# Mutations in a minibinder against TsaE

The target is the tRNA threonylcarbamoyladenosine biosynthesis protein TsaE from Bacillota.

Target sequence: MVRVISRSPAQTQALGRWLGERLQPGDFVALVGDLGTGKTALSTGILAGLGVSRSGGSPTFTLLWEYEGRIPVFHWDVYRLEDAAELEDLGFEEYFFSDHGVNLVEWADRVRPLWPDEVLEISLSYGSGEQERVLELTGTARYRPLLEELAHAGFGL

Starting minibinder sequence: SERERLREERRERLKRFFDSLDDDERTLHARILAEVIIAGNPEEFIENVEELSEEYGELMERLKEKFRKLGIDLDDEEDYEKLFWLF

In silico complex, binder last:
Amino acid sequence: MVRVISRSPAQTQALGRWLGERLQPGDFVALVGDLGTGKTALSTGILAGLGVSRSGGSPTFTLLWEYEGRIPVFHWDVYRLEDAAELEDLGFEEYFFSDHGVNLVEWADRVRPLWPDEVLEISLSYGSGEQERVLELTGTARYRPLLEELAHAGFGL
Amino acid sequence: SERERLREERRERLKRFFDSLDDDERTLHARILAEVIIAGNPEEFIENVEELSEEYGELMERLKEKFRKLGIDLDDEEDYEKLFWLF
């Protein structure tokens, strides 16, 4: 587990960009955090690091945007999801278990039973200062090299 | 504490905002957040907002009004930074 303290939206975006530059086909990034904890700043950075262009995303469903980055990006926001069965109707497995694209899932804890075996989980919470946010990154075995690199990158020092 | 009270007020305002969006507005809201990513600066964000206004017409105008009730003017480049912390 790596813990990062961000002191500004710009720092949260910078962490996101660093992560996005290193994501690989098949990666699944689960964002967990309450409203206002900086998920947008982090997501903004991640998509930028993945090289998402101005051609933007296309809404595939109300809760899924598909982007063209250096690899395909499936950006989910399941905030309004009432029943995980709604994802079954969308055929979510083709996305969540893709070996060619990256999933970036906001409010991912709402669909935790549906997660693949290999996940990078990022938990966002408020810190002690007004602009302070705490990001706790945990990953399964697939993500250990990435998290080791992050621990030595000097974020939140 | 005052910080806890302010966080709760922020949370309540954001909840009312999200609850007020119909499905089309929610889709466009997601597109606006993506344009924040693409723009990278206030001037380009405003250009992207103008393009969305042309593409979506009345739907974009309704969503802009809901953003104004939240305290964000999508036509004002000074409000660009608010999008990072409110969502």

Every structure here is modeled, and every binding outcome is a prediction drawn from such a model, not a measurement.

## T27D

What does T27D, in the binder's second helix, do to the starting design? Predicted binding is about the same. Neither version can be placed reliably on TsaE, so there are no trustworthy contacts to show what the added negative charge does. The starting design remains the baseline.

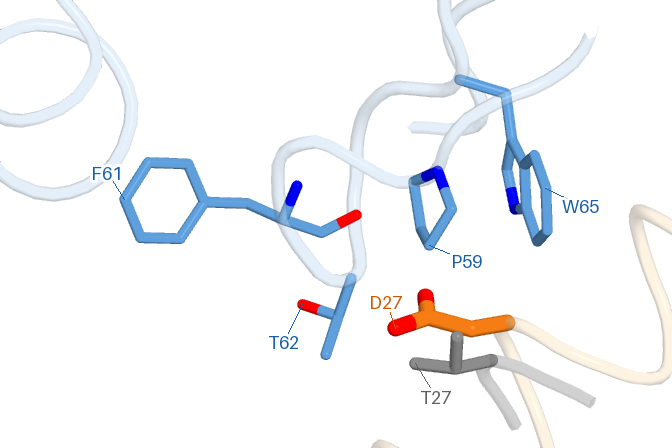
T27D with target residues P59, F61, T62 and W65; in close-ups the old side chain is gray, the new one orange and the target's residues blue. In every panel, a dashed line is a polar contact in that particular model; the description keeps to bonds found in a majority of the models.

## R7E and S20R

How does the binder fare with R7E and S20R in its first helix? This mutant is predicted to bind worse. One mutation reverses a positive charge and the other adds one, but the pose is still uncertain and neither can be singled out. Both are dropped.

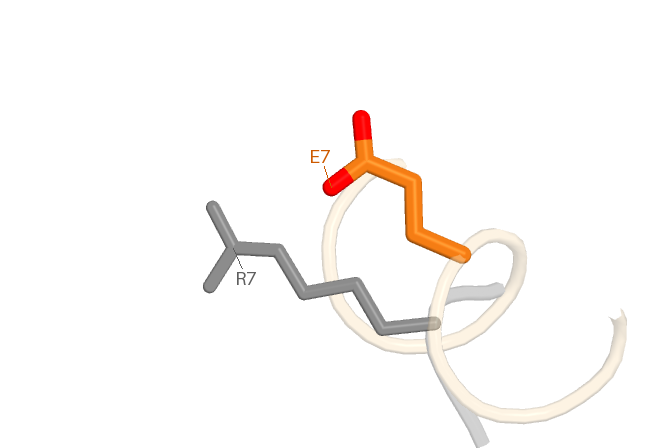
R7E, with the old binder laid onto the new pose and no target residue near enough to draw.

## D19E and W85F

What follows from pairing D19E in helix 1 with W85F in helix 5? The result is a predicted loss, and the baseline stays. The acidic side chain grows longer, while the aromatic one shrinks and loses its hydrogen-bond donor. Without a dependable pose, contacts cannot say which matters.

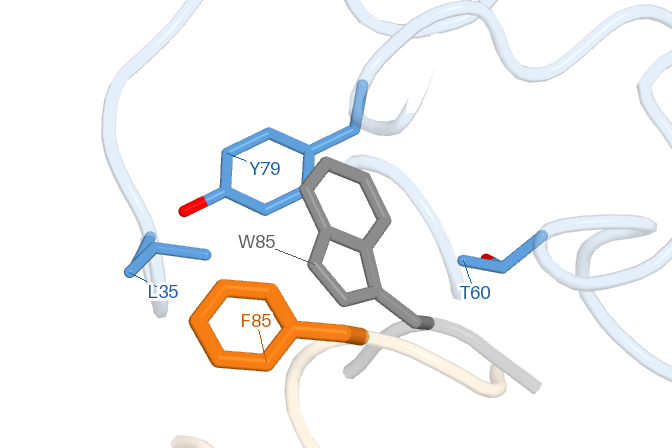
W85F with target residues L35, T60 and Y79, the old binder laid onto the new pose.

## W85L

What does W85L do alone? The mutant is expected to be a weaker binder and is set aside. Its placement is again uncertain, but since leucine is also hydrophobic, the result suggests that tryptophan's size or ring chemistry is useful here.

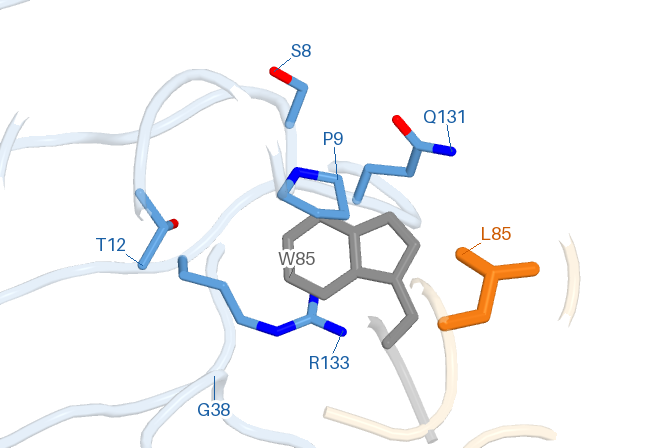
W85L with target residues S8, P9, T12, G38, Q131 and R133.

## T27D, I37M and N48A

What happens when T27D is combined with I37M in helix 2 and N48A in helix 3? Predicted binding is stronger, and the binder now has a well-defined pose. Its D27 forms a salt bridge with target R80, and M37 nestles against target T40, S43, T44, L47 and H75. A48 only grazes target R54.

Flexible, unbranched methionine may fit this patch better than isoleucine. Still, no single mutation can take the credit, and T27D alone makes little difference. All three enter the new baseline.

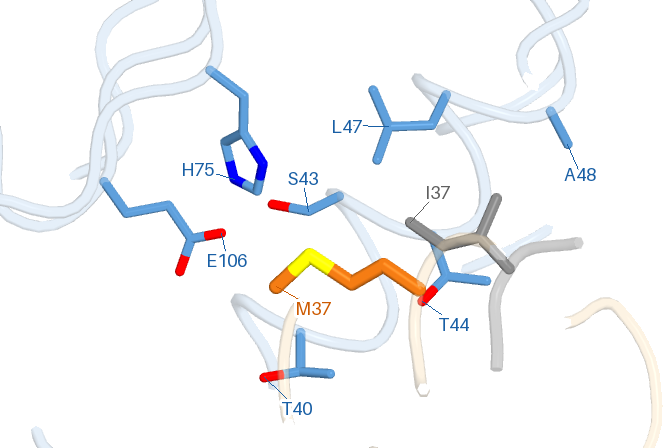
I37M with target residues including T40, S43, T44, L47 and H75.

## W85R

How does this baseline respond to W85R? There is a large predicted loss, and the mutation is discarded. Binder W85 rests against target S8, P9 and R133, whereas the arginine mutant has no reliable pose. Losing the broad ring probably removes useful packing, and a positive charge may be unwelcome beside target R133.

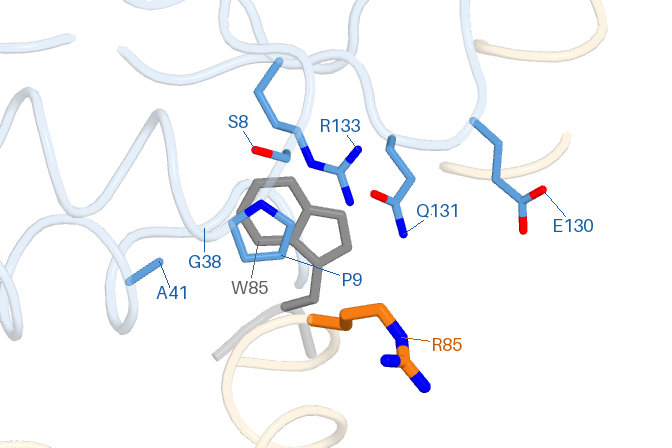
W85R laid onto the earlier design's pose, with target residues including S8, P9, Q131 and R133.

## A48Q and L86Q

What comes of introducing two glutamines, A48Q and L86Q? The mutant is predicted to bind far worse, so neither is kept. In the baseline, binder A48 just brushes target R54, and binder L86 does the same with target G36. With both replaced, the pose becomes uncertain. Such faint contacts do not explain so large a drop.

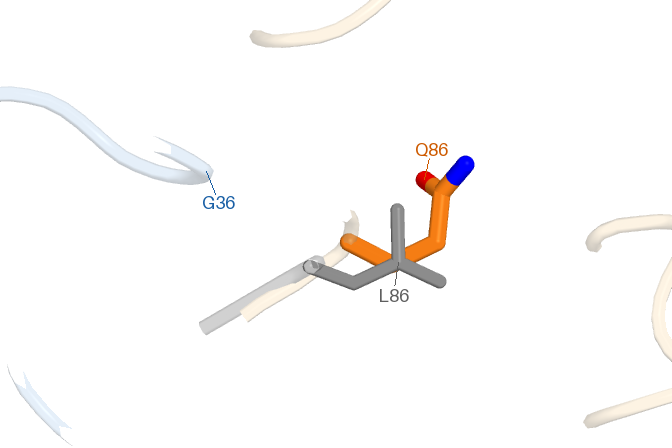
L86Q with target residue G36.

## D27L

What is the effect of D27L? Predicted binding is much weaker. Leucine cannot make the salt bridge that joins binder D27 to target R80, and the model no longer settles on a placement. The charge pair seems important in this baseline, although aspartate alone is not enough to improve the starting design. D27 stays.

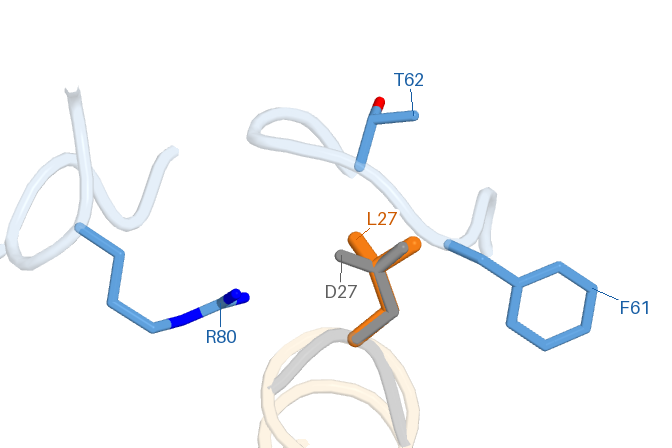
D27L laid onto the earlier design's pose, with target residues F61, T62 and R80.

## E44D

Does E44D, which shortens an acidic side chain in helix 3, alter the prediction? Expected binding is essentially unchanged. Both residues carry a negative charge and only skim target R54, so there is probably little to gain or lose. The baseline keeps E44.

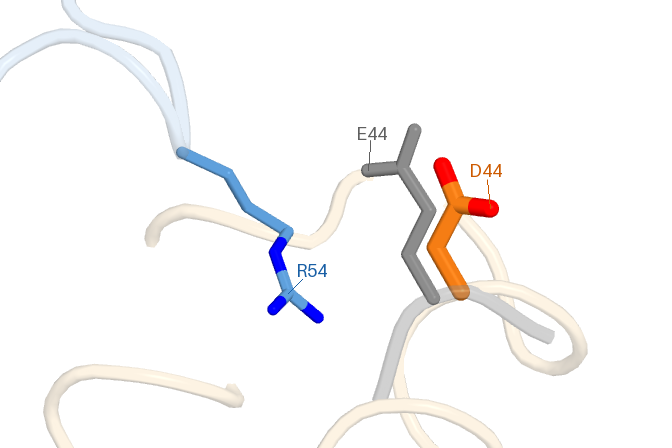
E44D with target residue R54.

## F84I

What does F84I do in helix 5? It brings a predicted gain and joins the baseline. Binder F84 lies against target Q13, T40, A41 and T44. Isoleucine keeps the first three, exchanges T44 for P9, and forms a backbone-to-backbone hydrogen bond with target A41.

Elsewhere, binder W85 gains a hydrogen bond to target Q131, and binder I38 meets target S53. The smaller hydrophobic side chain may let the main chain settle more snugly, which shows how a side-chain mutation could create a backbone interaction.

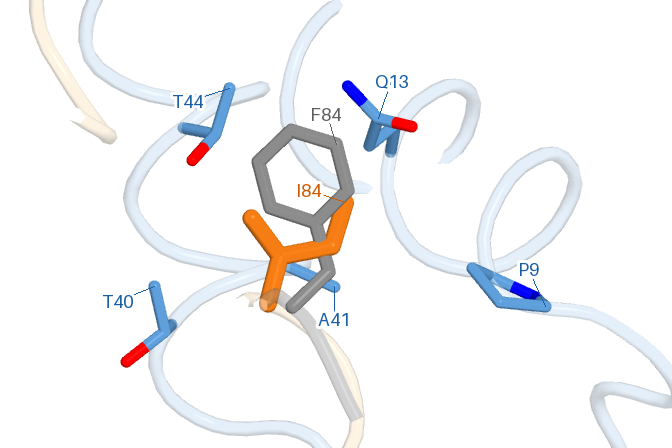
F84I with target residues P9, Q13, T40, A41 and T44.

## I38E

How does I38E, in helix 2, compare with the baseline? It is expected to be a far weaker binder and is not retained. Binder I38 packs against target S53, R54 and Y67, while glutamate scarcely reaches S53 and R54.

The pose also shifts. Binder R26, A34 and M37 lose their packing with target R80, W65 and S43, respectively. Binder L21 and R26 now meet target F61, and binder A34 meets target G56. Position 38 appears to need hydrophobic packing: a nearby arginine does not guarantee that an acid will form a salt bridge.

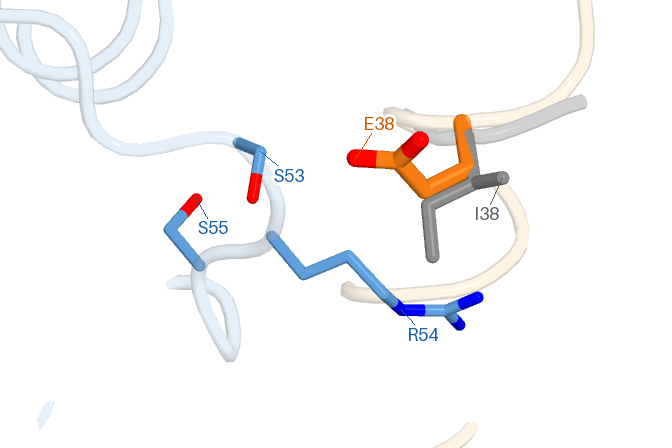
I38E with target residues S53, R54 and S55, the old binder laid onto the new pose.

## R3E and F18M

What do R3E and F18M do together in helix 1? The mutant is predicted to bind better and becomes the baseline. Binder R3 donates a hydrogen bond to the backbone of target S128, which E3 only brushes. Binder M18 covers target L35 and Y79, as phenylalanine does.

Farther away, binder I38 trades target S53 for V52, and binder W85 adds packing against target Q131. A flexible methionine may allow these adjustments, but the effects of the two mutations cannot be separated.

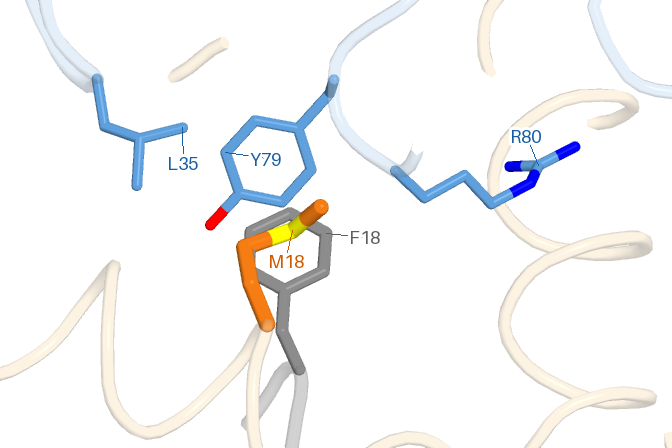
F18M with target residues L35, Y79 and R80.

## E3I

What if the same end of helix 1 changes again, with E3I? Predicted binding holds about level, and E3 stays. Glutamate grazes target S128, and isoleucine grazes both S128 and E130. Binder W85 meanwhile loses packing with target T12 and Q131. A similar outcome for an acid and a hydrophobic residue suggests that position 3 is peripheral.

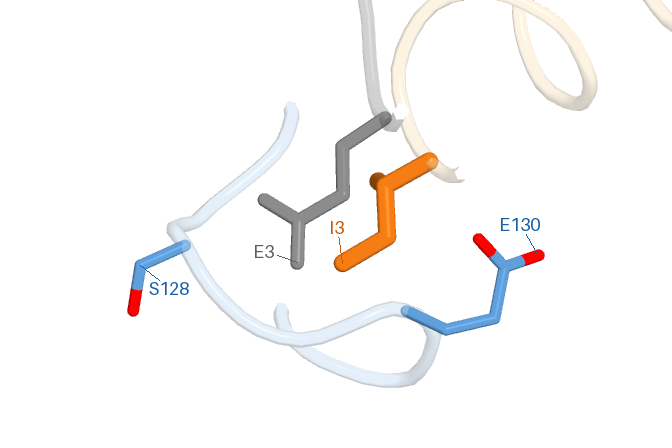
E3I with target residues S128 and E130.

## A48E, E81M and L86N

Where do A48E, E81M and L86N leave the design? There is no appreciable change in predicted binding. Binder A48 by now packs against target R54, and E48 adds a salt bridge to that contact. M81 sits against target P9, which E81 hardly reaches. N86 preserves the backbone hydrogen bond that L86 makes with target G36.

Binder W85 gains a backbone hydrogen bond with target G38, while binder F87 gains packing with target L35 and a backbone hydrogen bond to target T40. However, binder E35 loses its salt bridge with target R54, and binder I38 leaves target V52. The changes may cancel, with R54 simply switching partners. None is carried forward.

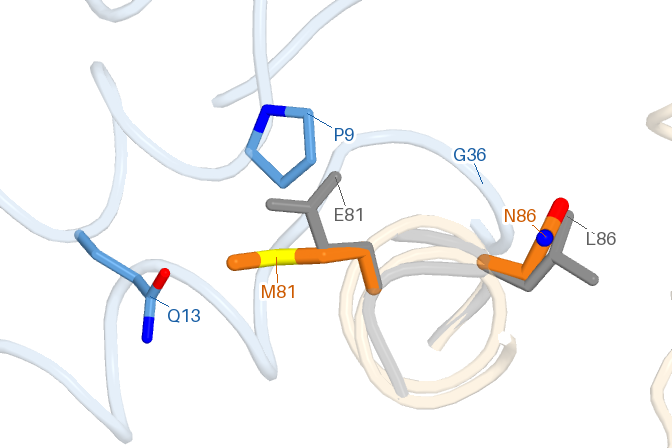
L86N and E81M with target residues P9, Q13 and G36.

## V36A

What comes of trimming a helix 2 side chain with V36A? The mutant is expected to be a stronger binder and takes over as the baseline. Valine and alanine alike make only glancing contact with target T44. Elsewhere, binder D23 comes close to the similarly charged target E82, and binder I84 loses packing with target P9.

These contacts do not explain the predicted gain. Alanine's greater tendency to form helices is one possible reason.

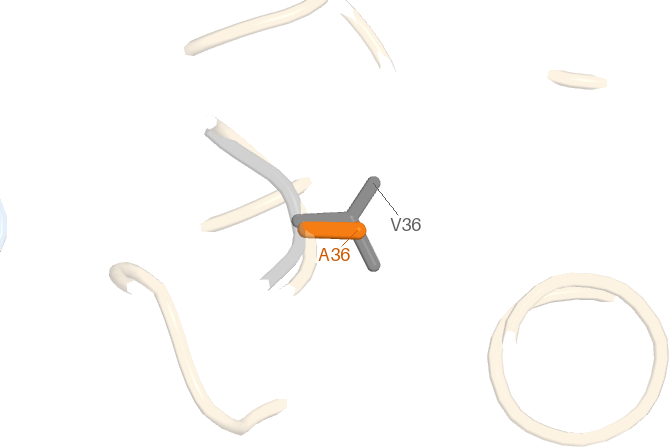
V36A, with no target residue near enough to draw.

## R31K, E47M and L86I

How do R31K, E47M and L86I affect the binder? It is predicted to bind about as well as before, so the baseline stands. Binder R31 lies against target P59, whereas K31 hydrogen-bonds to that residue's backbone. Binder E47 has no consistent partner, and M47 only skims target R54. I86 retains the backbone bond with target G36, which needs no side-chain atoms.

Binder W85 gains a backbone hydrogen bond with target G38. Like-charge pairings also disappear, between binder R10 and target R133 and between binder D23 and target E82. These changes look helpful, yet bring no clear predicted benefit.

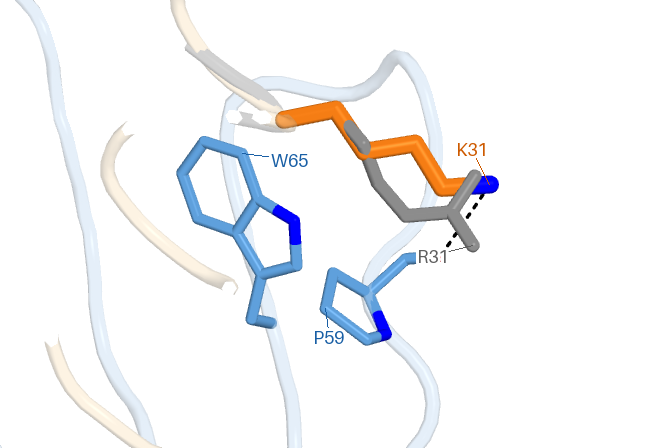
R31K with target residues P59 and W65.

## T27D, I37M, N48A, F84I, R3E, F18M and V36A together

The best design overall carries these seven mutations and is predicted to bind far better than the start, with a confidently modeled interface.

Final sequence: SEEERLREERRERLKRFMDSLDDDERDLHARILAEAMIAGNPEEFIEAVEELSEEYGELMERLKEKFRKLGIDLDDEEDYEKLIWLF

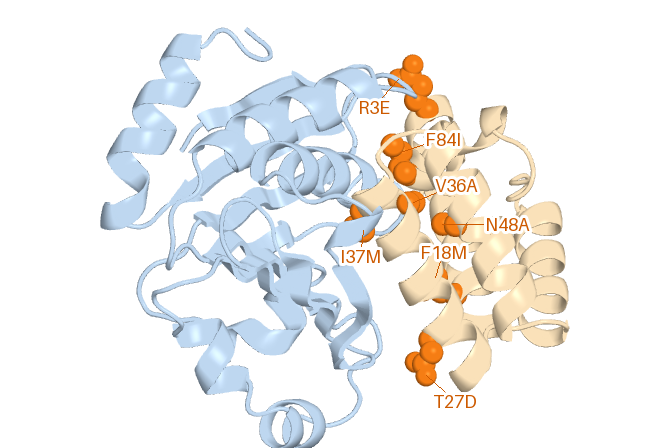
The whole final complex, with the target pale blue, the binder pale orange and side chains that differ from the start as orange spheres.

In helix 2, the predictions favor hydrophobic packing supported by acids. Binder M37 fits the target patch of T40, S43, T44, L47 and H75, and binder I38 covers target V52, R54 and Y67. An acid at binder position 27 pairs with target R80. Binder E35, together with E51 from helix 3, pairs with target R54, and the small binder residues A30 and A34 lie against target W65, though these four positions are untested.

In helix 5, the predictions favor tryptophan at binder position 85, where it spans target residues including P9, Q131 and R133. At position 84 they prefer compact isoleucine to phenylalanine. Position 86 holds target G36 through its backbone and accepts asparagine or isoleucine in the combinations tried. In helix 1, the binder's hydrophobic L14 and M18 cover target L35, and its R11 pairs with target D34.

The predictions argue against replacing binder W85, putting an acid at position 38, or exchanging D27 for leucine. They also disfavor the pairs A48Q with L86Q and R7E with S20R. Extra contacts around the edges do not reliably strengthen predicted binding, so the priority is to preserve the hydrophobic packing and the salt bridge to target R80.